Designing a minibinder for a bacterial tetratricopeptide repeat protein

The target is a bacterial tetratricopeptide repeat protein, with this sequence: MRDDRLIEVVELLARGAWQEAHGIVQQDKSPEAAWLHGIVHTLEGDIENARHWYREANRTFPGAEAVQGEIATAREVLMAKDRHVE

The starting design is a 91-residue minibinder: SLDEGGLTEEELRELNQSEIYEANDEIADAIWQYAQANGVSQEKIEEFRKELREANREAVANAYSADDVEQFKRDAQEVFEDFVEAAEAAR

The two are predicted to dock like this:
Amino acid sequence: MRDDRLIEVVELLARGAWQEAHGIVQQDKSPEAAWLHGIVHTLEGDIENARHWYREANRTFPGAEAVQGEIATAREVLMAKDRHVE
Amino acid sequence: SLDEGGLTEEELRELNQSEIYEANDEIADAIWQYAQANGVSQEKIEEFRKELREANREAVANAYSADDVEQFKRDAQEVFEDFVEAAEAAR
């Protein structure tokens, strides 16, 4: 499932493992993957690359200082999509 | 006209920029994969990632044609080759 892969990406990002997250996220062309890809490059410190991927995600880049908040928000968004109440 | 079935100059620049970012990602991943396979330090990885970022920034600013994209691909490949050479010299 694509969302399961992206949940793995966000967990890696939360641990600071952005290089491993990059290898997974670059295989996915979805807007959510582009967003997480932007966070990858923010953690790397490659701000221009981060801006590009936020643009691909149709999101405003909030600045490098916001990266931990972005990780937390992405986790909430992806966990909410993954939650299934029958 | 310029817009009939074709792209504006700005649209062409954006496509060229996107190709440059994709090529950058390929080389960035190649650096990381080589480093994992060969035990290269994080410090050495960052040194060459910084060089790649600088080349990427210049190329994006000057992404007027397909030739500019191909020039960046050559420049990025040279960064990777320099990284490998530096990593081998540090043994």
């Amino acid at each position: 499932m694509r969302d399961d892969r992206l949940i793995e990406v966000v967990e890696l990002l939360a641990r600071g493992a952005w290089q491993e997250a990059h290898g997974i996220v670059q295989q996915d062309k979805s807007p959510e993957a582009a967003w997480l890809h932007g966070i990858v490059h923010t953690l790397e410190g490659d701000i221009e690359n981060a801006r590009h991927w936020y643009r691909e995600a149709n999101r405003t880049f909030p600045g490098a200082e916001a990266v931990q908040g972005e990780i937390a928000t992405a986790r909430e968004v992806l966990m909410a999509k993954d939650r299934h109440v029958e | 006209s310029l817009d009939e079935g074709g792209l504006t100059e700005e649209e062409l620049r954006e496509l060229n920029q996107s190709e440059i970012y994709e090529a950058n990602d390929e080389i960035a991943d190649a650096i990381w994969q080589y480093a994992q396979a060969n035990g290269v330090s994080q410090e050495k990885i960052e040194e060459f990632r910084k060089e790649l970022r600088e080349a990427n920034r210049e190329a994006v600013a000057n992404a007027y044609s397909a030739d500019d994209v191909e020039q960046f691909k050559r420049d990025a490949q040279e960064v990777f080759e320099d990284f490998v050479e530096a990593a081998e010299a540090a043994r």

Nothing here was measured, and every structure and effect on binding is a computational prediction.

Problem: Each mutant is compared with the reference, the best design so far, which at first is the starting design. Its Asp25, in helix 1, rests against the target's His22 and hydrogen-bonds to the target's His37, His41 and Trp53. What's the likely effect of changing Asp25 to Trp?

Solution: Likely a large loss in binding. The mutant has no reliable predicted position on the target. Tryptophan is far bulkier than aspartate, and its rings probably cannot fit where the binder's helix runs so close to the target's histidines.

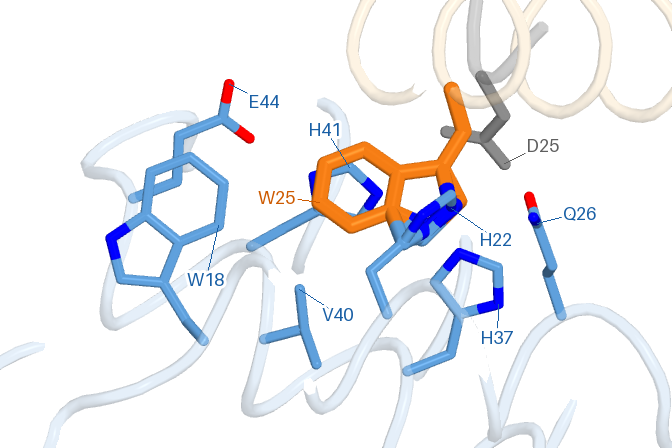
Binder Asp25 to Trp near the target's His22, His37 and His41, with the old side chain gray, the new one orange and target residues blue. These views use one predicted model apiece and draw its polar contacts as dashes; the text counts only contacts that most of the models share.

Problem: Binder Tyr21, in helix 1, lies against the target's Asn49 and His52 and hydrogen-bonds to the backbone of the target's Glu48. Judge the Tyr21 to Glu mutant: does predicted binding drop?

Solution: Yes, it drops sharply, and no convincing complex emerges. Glutamate lacks the flat ring that covers this patch, and it would bring a negative charge near the target's Glu48. Either could contribute.

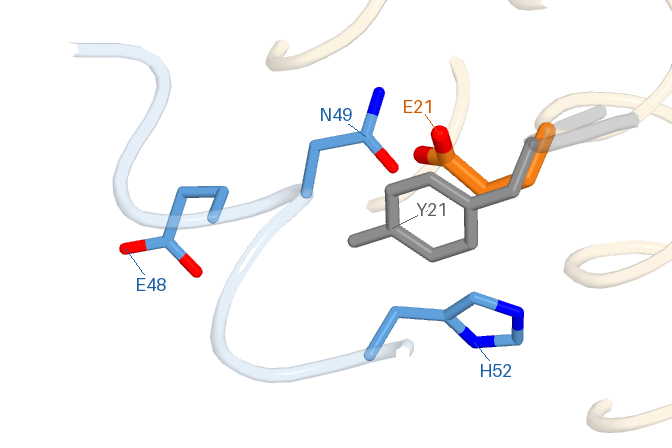
Binder Tyr21 to Glu, laid onto the earlier design's pose, with the target's Glu48, Asn49 and His52.

Problem: Binder Tyr21, with its ring on the target's Asn49 and His52, now changes to Leu, which is hydrophobic and uncharged. Does this compromise predicted binding relative to the reference?

Solution: Yes, it compromises it, though less severely than glutamate. The binder's placement is again uncertain. Since a neutral replacement also loses, charge cannot be the whole explanation, and the site seems to favor tyrosine's shape or its hydroxyl.

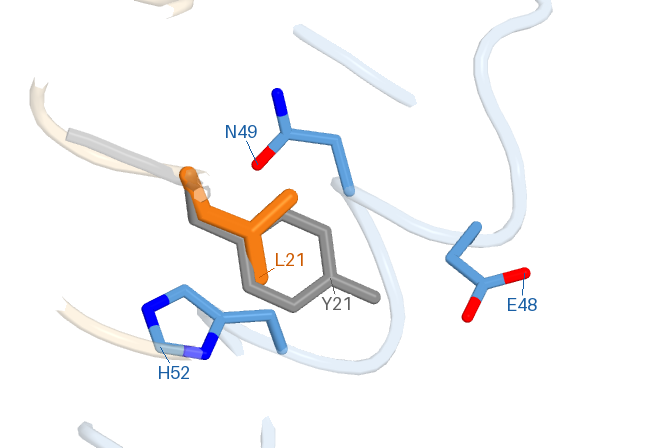
Binder Tyr21 to Leu beside the target's Glu48, Asn49 and His52.

Problem: Binder Ile45, in helix 2, has no consistent contact with the target. Does changing Ile45 to Leu reduce the predicted affinity?

Solution: No, affinity seems steady. Leucine makes no lasting contact either, so the exchange of similar hydrophobic side chains probably goes unnoticed at the interface. The reference keeps Ile45.

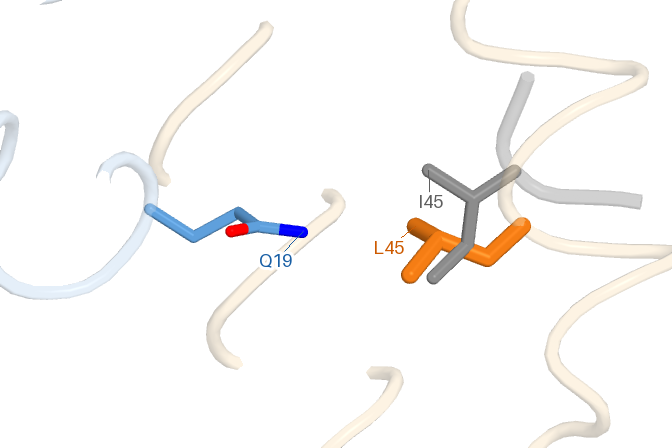
Binder Ile45 to Leu, shown with the target's Gln19.

Problem: Binder Asn24, in helix 1, only brushes the target's Asn49. If the Asn24 to Asp mutant were made, would it be expected to lose grip on the target?

Solution: No, its predicted grip would tighten, and this mutant becomes the reference. Asp24 sits near the target's Asp46, a pairing of like charges that would normally be unfavorable. However, binder Arg53 gains a salt bridge to that same Asp46. The new bridge may outweigh the repulsion, although the contacts do not show how the change brings it about.

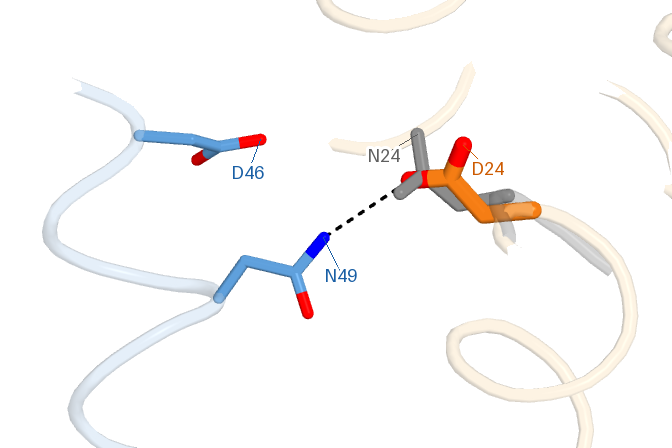
Binder Asn24 to Asp with the target's Asp46 and Asn49.

Problem: Binder Asp29, in helix 1, leans on the target's Gln26. What's the likely effect of changing Asp29 to Ser?

Solution: Likely a loss in binding. Ser29 forms a hydrogen bond to the target's Gln26, while the salt bridge from binder Arg53 to the target's Asp46 disappears. The new bond apparently does not make up for giving up aspartate, which has a charge and a longer reach.

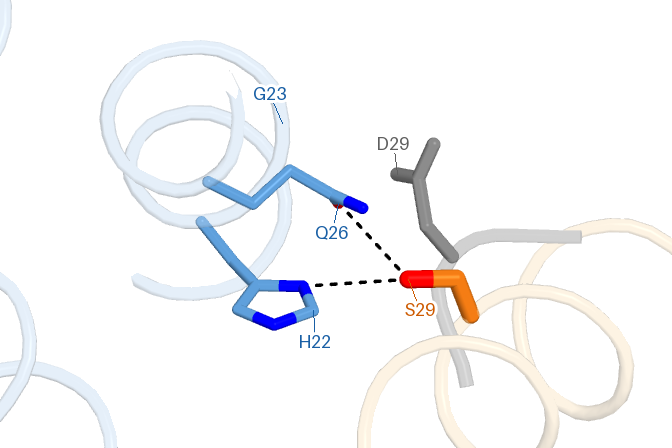
Binder Asp29 to Ser with the target's His22, Gly23 and Gln26.

Problem: The reference still has Asp29 against the target's Gln26. Judge the Asp29 to Thr mutant: does predicted binding drop?

Solution: Yes, it drops. Thr29 hydrogen-bonds to the target's His22 instead. Serine and threonine each find a partner and each fare worse, which suggests that aspartate suits this position better than a short, neutral hydroxyl side chain. The contacts leave the exact reason open.

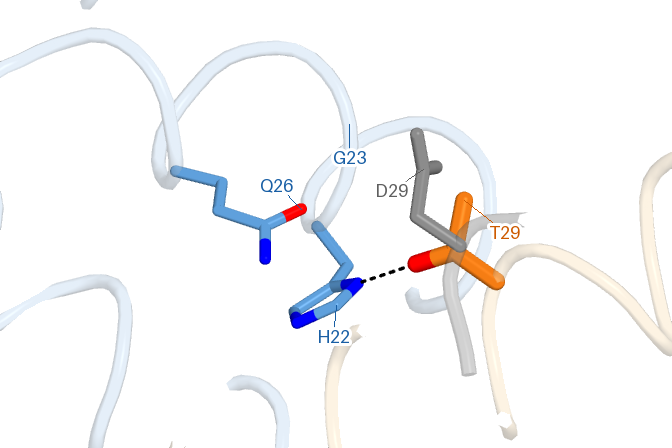
Binder Asp29 to Thr with the target's His22, Gly23 and Gln26.

Problem: Binder Ala28, in helix 1, grazes the target's His22. Does changing Ala28 to Gly compromise predicted binding relative to the reference?

Solution: No, it roughly matches it, and Ala28 stays. Gly28 has no steady contact, so the alanine's methyl group probably adds little. The bridge from binder Arg53 to the target's Asp46 vanishes here too, without evident cost, which warns against explaining the earlier results by that bridge alone.

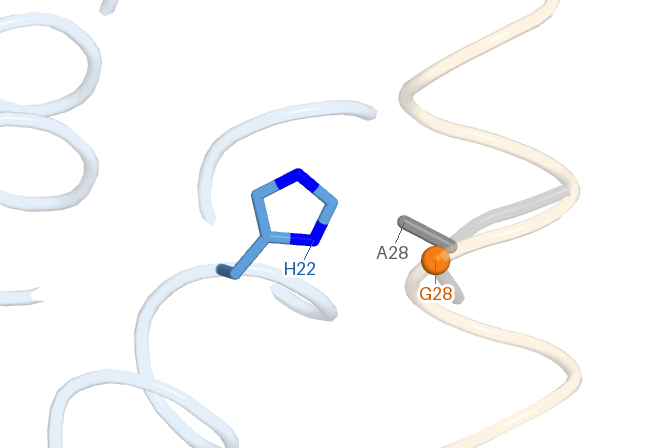
Binder Ala28 to Gly next to the target's His22.

Problem: Binder Gln36, in helix 1, has no regular partner on the target. Does changing Gln36 to Lys reduce the predicted affinity?

Solution: No, affinity seems to increase. Lys36 forms a salt bridge with the target's Glu20, and binder Asp24 no longer sits close to the target's Asp46. The long, positive side chain probably helps by reaching an acid that glutamine left unpaired. The reference now carries Asp24 and Lys36.

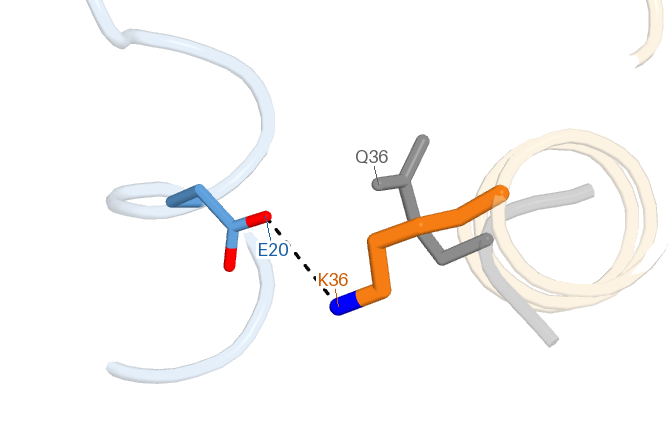
Binder Gln36 to Lys with the target's Glu20.

Problem: In this reference, binder Tyr21 still covers the target's Asn49 and His52. If the Tyr21 to Asp mutant were made, would it be expected to lose grip?

Solution: Yes, its predicted grip would loosen greatly, with no dependable binding position. Like glutamate, aspartate removes the ring and adds a negative charge near the target's Glu48. It is also probably too short to span the patch.

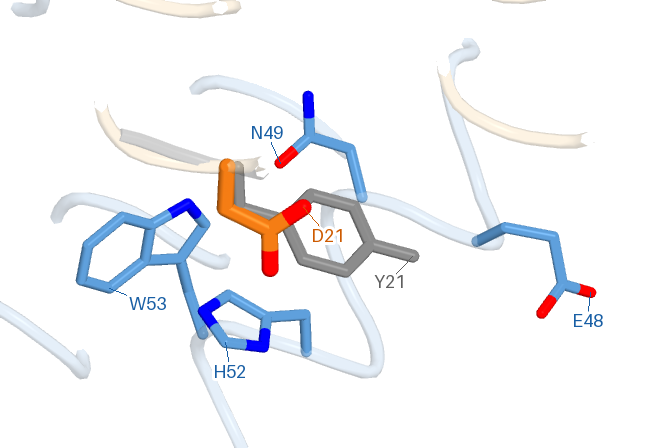
Binder Tyr21 to Asp, laid onto the earlier design's pose, with the target's Glu48, Asn49, His52 and Trp53.

Problem: With Asp24 and Lys36 in the binder, and Tyr21 resting on the target's Asn49 and His52, what's the likely effect of changing Tyr21 to Leu?

Solution: Likely a large loss in binding. The complex once more cannot be modelled with confidence. The gains elsewhere do not rescue leucine, whose branched side chain presumably cannot reproduce the broad contact of an aromatic ring.

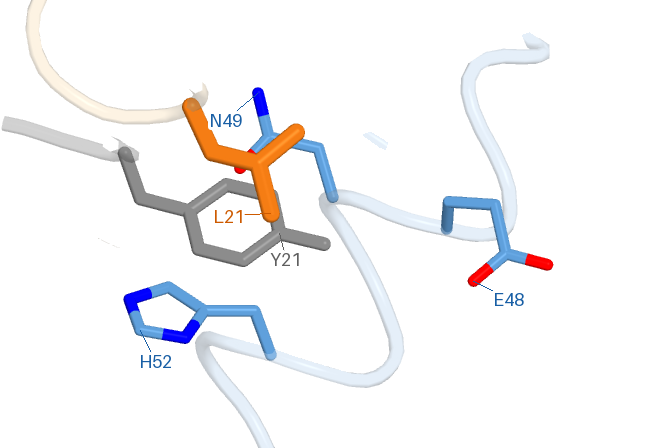
Binder Tyr21 to Leu in the design carrying Asp24 and Lys36, with the target's Glu48, Asn49 and His52.

Problem: Binder Asp24 makes only light contact with the target's Asn49. Judge the Asp24 to Trp mutant: does predicted binding drop?

Solution: Yes, it drops steeply. Trp24 finds no stable partner, and binder Arg49 loses its salt bridges to the target's Glu44 and Asp46. The large ring may disturb this charged cluster, where the smaller asparagine and aspartate fit. A residue with little direct contact can still have tight limits on its size.

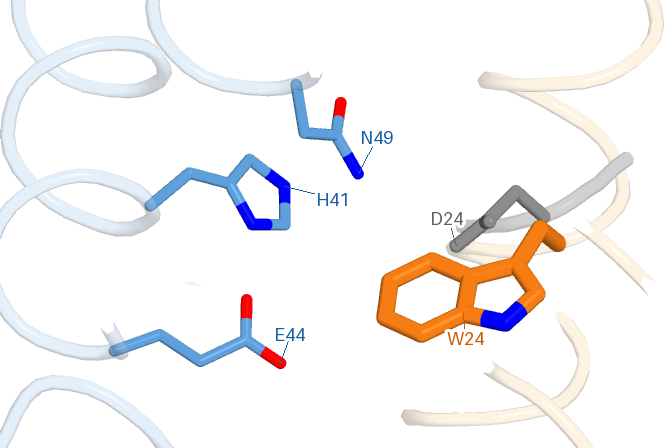
Binder Asp24 to Trp with the target's His41, Glu44 and Asn49.

Problem: Binder Asp25 now hydrogen-bonds to the target's His22, His37 and His41, and also presses against that His22. Does changing Asp25 to Gly compromise predicted binding relative to the reference?

Solution: No, it's a large predicted improvement. Gly25 only skims the target's His22 and Gln26, and binder Asp29 loses its contact with Gln26, but hydrogen bonds appear along helix 1. Binder Ser18 bonds to the target's Glu56, the backbone of binder Glu22 to the target's Gln26, and binder Asp24 to the target's Asn49.

Removing the side chain probably lets the helix settle into a better position, and it may spare the cost of burying a charge. A shortage of room would also explain the result with tryptophan. Gly25 joins Asp24 and Lys36 in the reference.

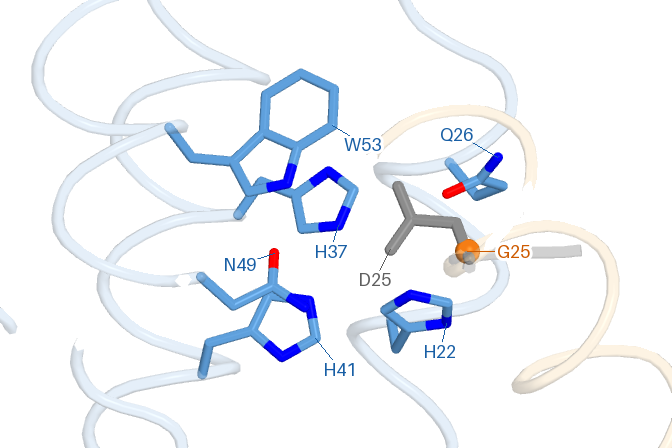
Binder Asp25 to Gly among the target's His22, Gln26, His37, His41, Asn49 and Trp53.

Problem: Binder Lys36 forms a salt bridge with the target's Glu20. Does changing Lys36 back to Gln reduce the predicted affinity?

Solution: No, affinity seems steady. Gln36 has no consistent contact, while binder Asp29 picks up a hydrogen bond to the target's His22. The lysine that helped earlier may matter less once Gly25 is present, showing how a change's value can depend on the rest of the design. The reference keeps Lys36.

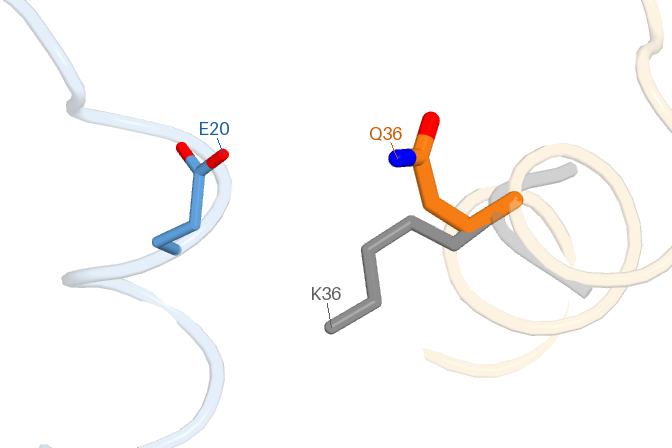
Binder Lys36 to Gln with the target's Glu20.

Problem: Binder Arg49, in helix 2, lies against the target's Glu44 and forms salt bridges with it and with the target's Asp46. If the Arg49 to Lys mutant were made, would it be expected to lose grip?

Solution: No, its predicted grip stays about the same. Lys49 keeps the bridge to the target's Glu44 but not the one to Asp46. A long, positive side chain seems to be enough here, even without arginine's broader tip. Arg49 is retained.

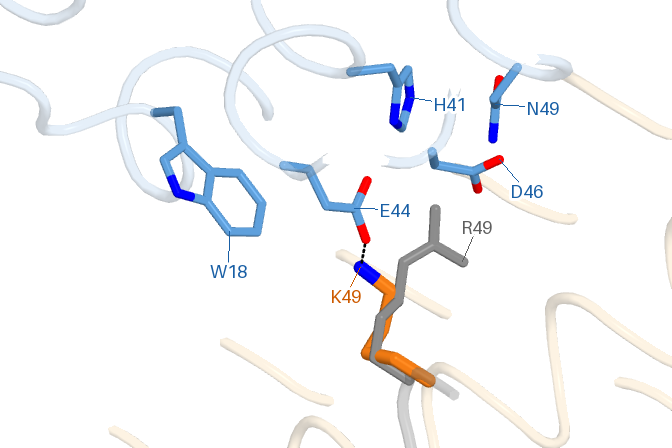
Binder Arg49 to Lys with the target's His41, Glu44, Asp46 and Asn49.

Problem: Binder Ser18, in helix 1, hydrogen-bonds to the target's Glu56. What's the likely effect of changing Ser18 to Asp?

Solution: Likely no real change. Asp18 gives up the hydrogen bond and puts a like charge near the target's Glu56, but it gains contact with the target's His52. These effects may offset one another, or the position may simply be tolerant. Ser18 remains.

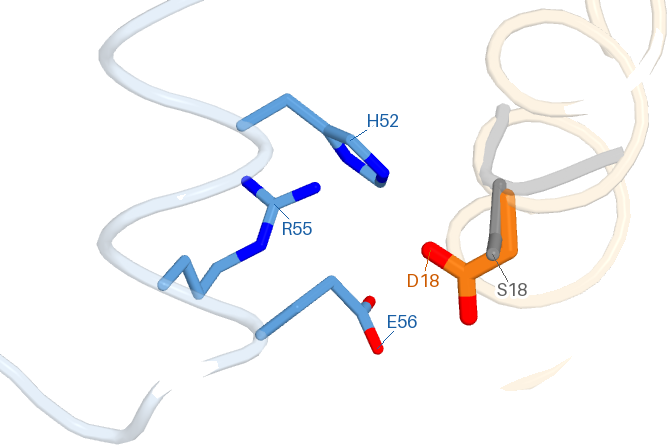
Binder Ser18 to Asp with the target's His52, Arg55 and Glu56.

Problem: In the reference carrying Gly25, binder Tyr21 continues to lie on the target's Asn49 and His52. Judge the Tyr21 to Asp mutant in this setting: does predicted binding drop?

Solution: Yes, it drops a long way, and the binder has no well-defined place on the target. The added hydrogen bonds along helix 1 apparently cannot stand in for the ring, which supports the idea that Tyr21 is an anchor.

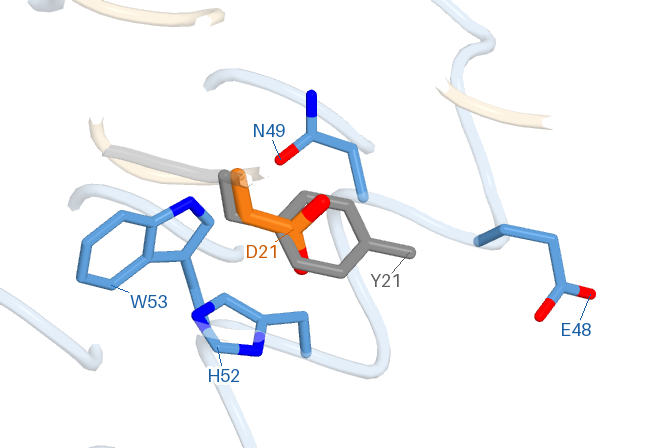
Binder Tyr21 to Asp in the design carrying Gly25, laid onto the earlier pose, with the target's Glu48, Asn49, His52 and Trp53.

Problem: Binder Arg49 pairs with the target's acidic Glu44 and Asp46. Does changing Arg49 to Glu compromise predicted binding relative to the reference?

Solution: Yes, it compromises it severely, leaving no trustworthy model of the complex. Glutamate would replace attraction to these acids with repulsion. Since lysine is tolerated, the sign of the charge probably matters more than the exact shape.

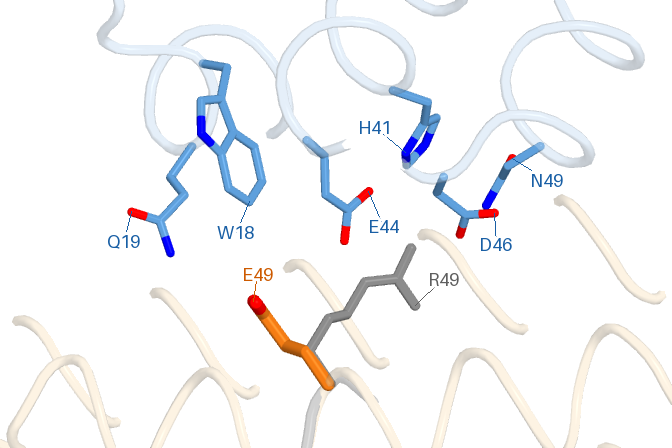
Binder Arg49 to Glu, laid onto the earlier design's pose, with the target's His41, Glu44, Asp46 and Asn49.

Problem: Binder Glu26, in helix 1, makes glancing contact with the target's Gln26. Does changing Glu26 to Val reduce the predicted affinity?

Solution: No, affinity seems steady. Val26 touches the target's Gln26 just as lightly, which suggests that neither charge nor length counts for much here. The reference keeps Glu26.

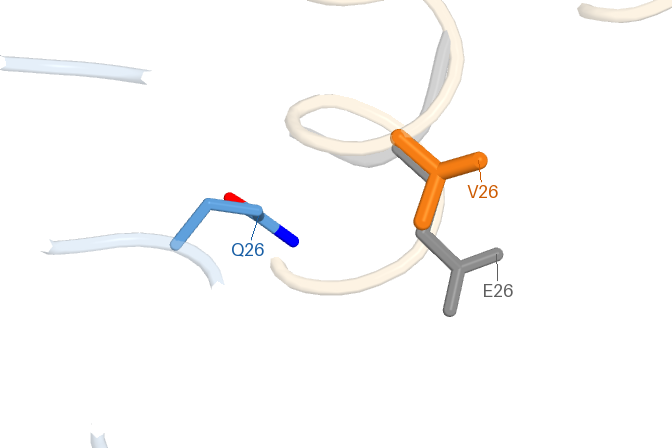
Binder Glu26 to Val beside the target's Gln26.

The best design overall carries Asn24 to Asp, Asp25 to Gly and Gln36 to Lys. It is predicted to bind far better than the starting design, with a confidently modelled interface. Its sequence is: SLDEGGLTEEELRELNQSEIYEADGEIADAIWQYAKANGVSQEKIEEFRKELREANREAVANAYSADDVEQFKRDAQEVFEDFVEAAEAAR

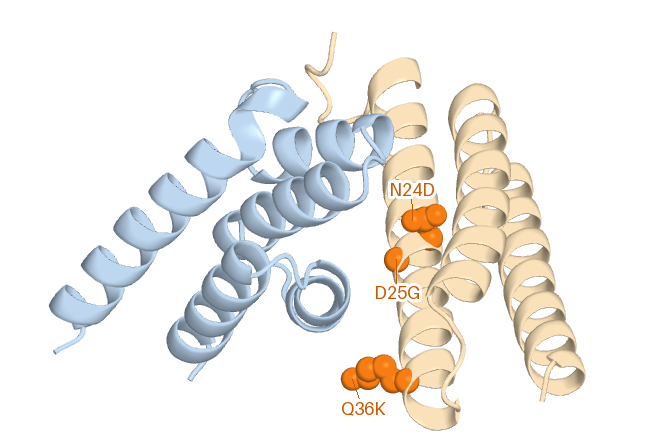
The final complex, with the target pale blue, the binder pale orange and the side chains that differ from the start as orange spheres.

Against this target, the predictions favor tyrosine at binder position 21, lying on the target's Asn49 and His52, and a positive side chain at binder position 49, facing the target's Glu44 and Asp46. Nearby, they favor glycine at 25, aspartate at 24 and aspartate over serine or threonine at 29. Lysine at 36 pairs with the target's Glu20 but appears optional once Gly25 is present. Binder positions 18, 26, 28 and 45 tolerate the changes tried.

Other modelled contacts come from residues that were never changed, so their importance is untested. Binder Arg53 bridges to the target's Glu44 and Asp46, binder Trp32 rests on the target's Gln19 and Glu20, and binder Gln42 hydrogen-bonds to that Gln19. Binder Glu22 pairs with the target's Lys29 and lies against the target's Trp53.

The predictions argue against leucine or an acid at binder position 21, a bulky ring at 24 or 25, and a negative charge at 49. They favor a binder that lays an aromatic ring beside the target's His52, offers positive charge to its acidic patch, and leaves room where helix 1 passes its His22.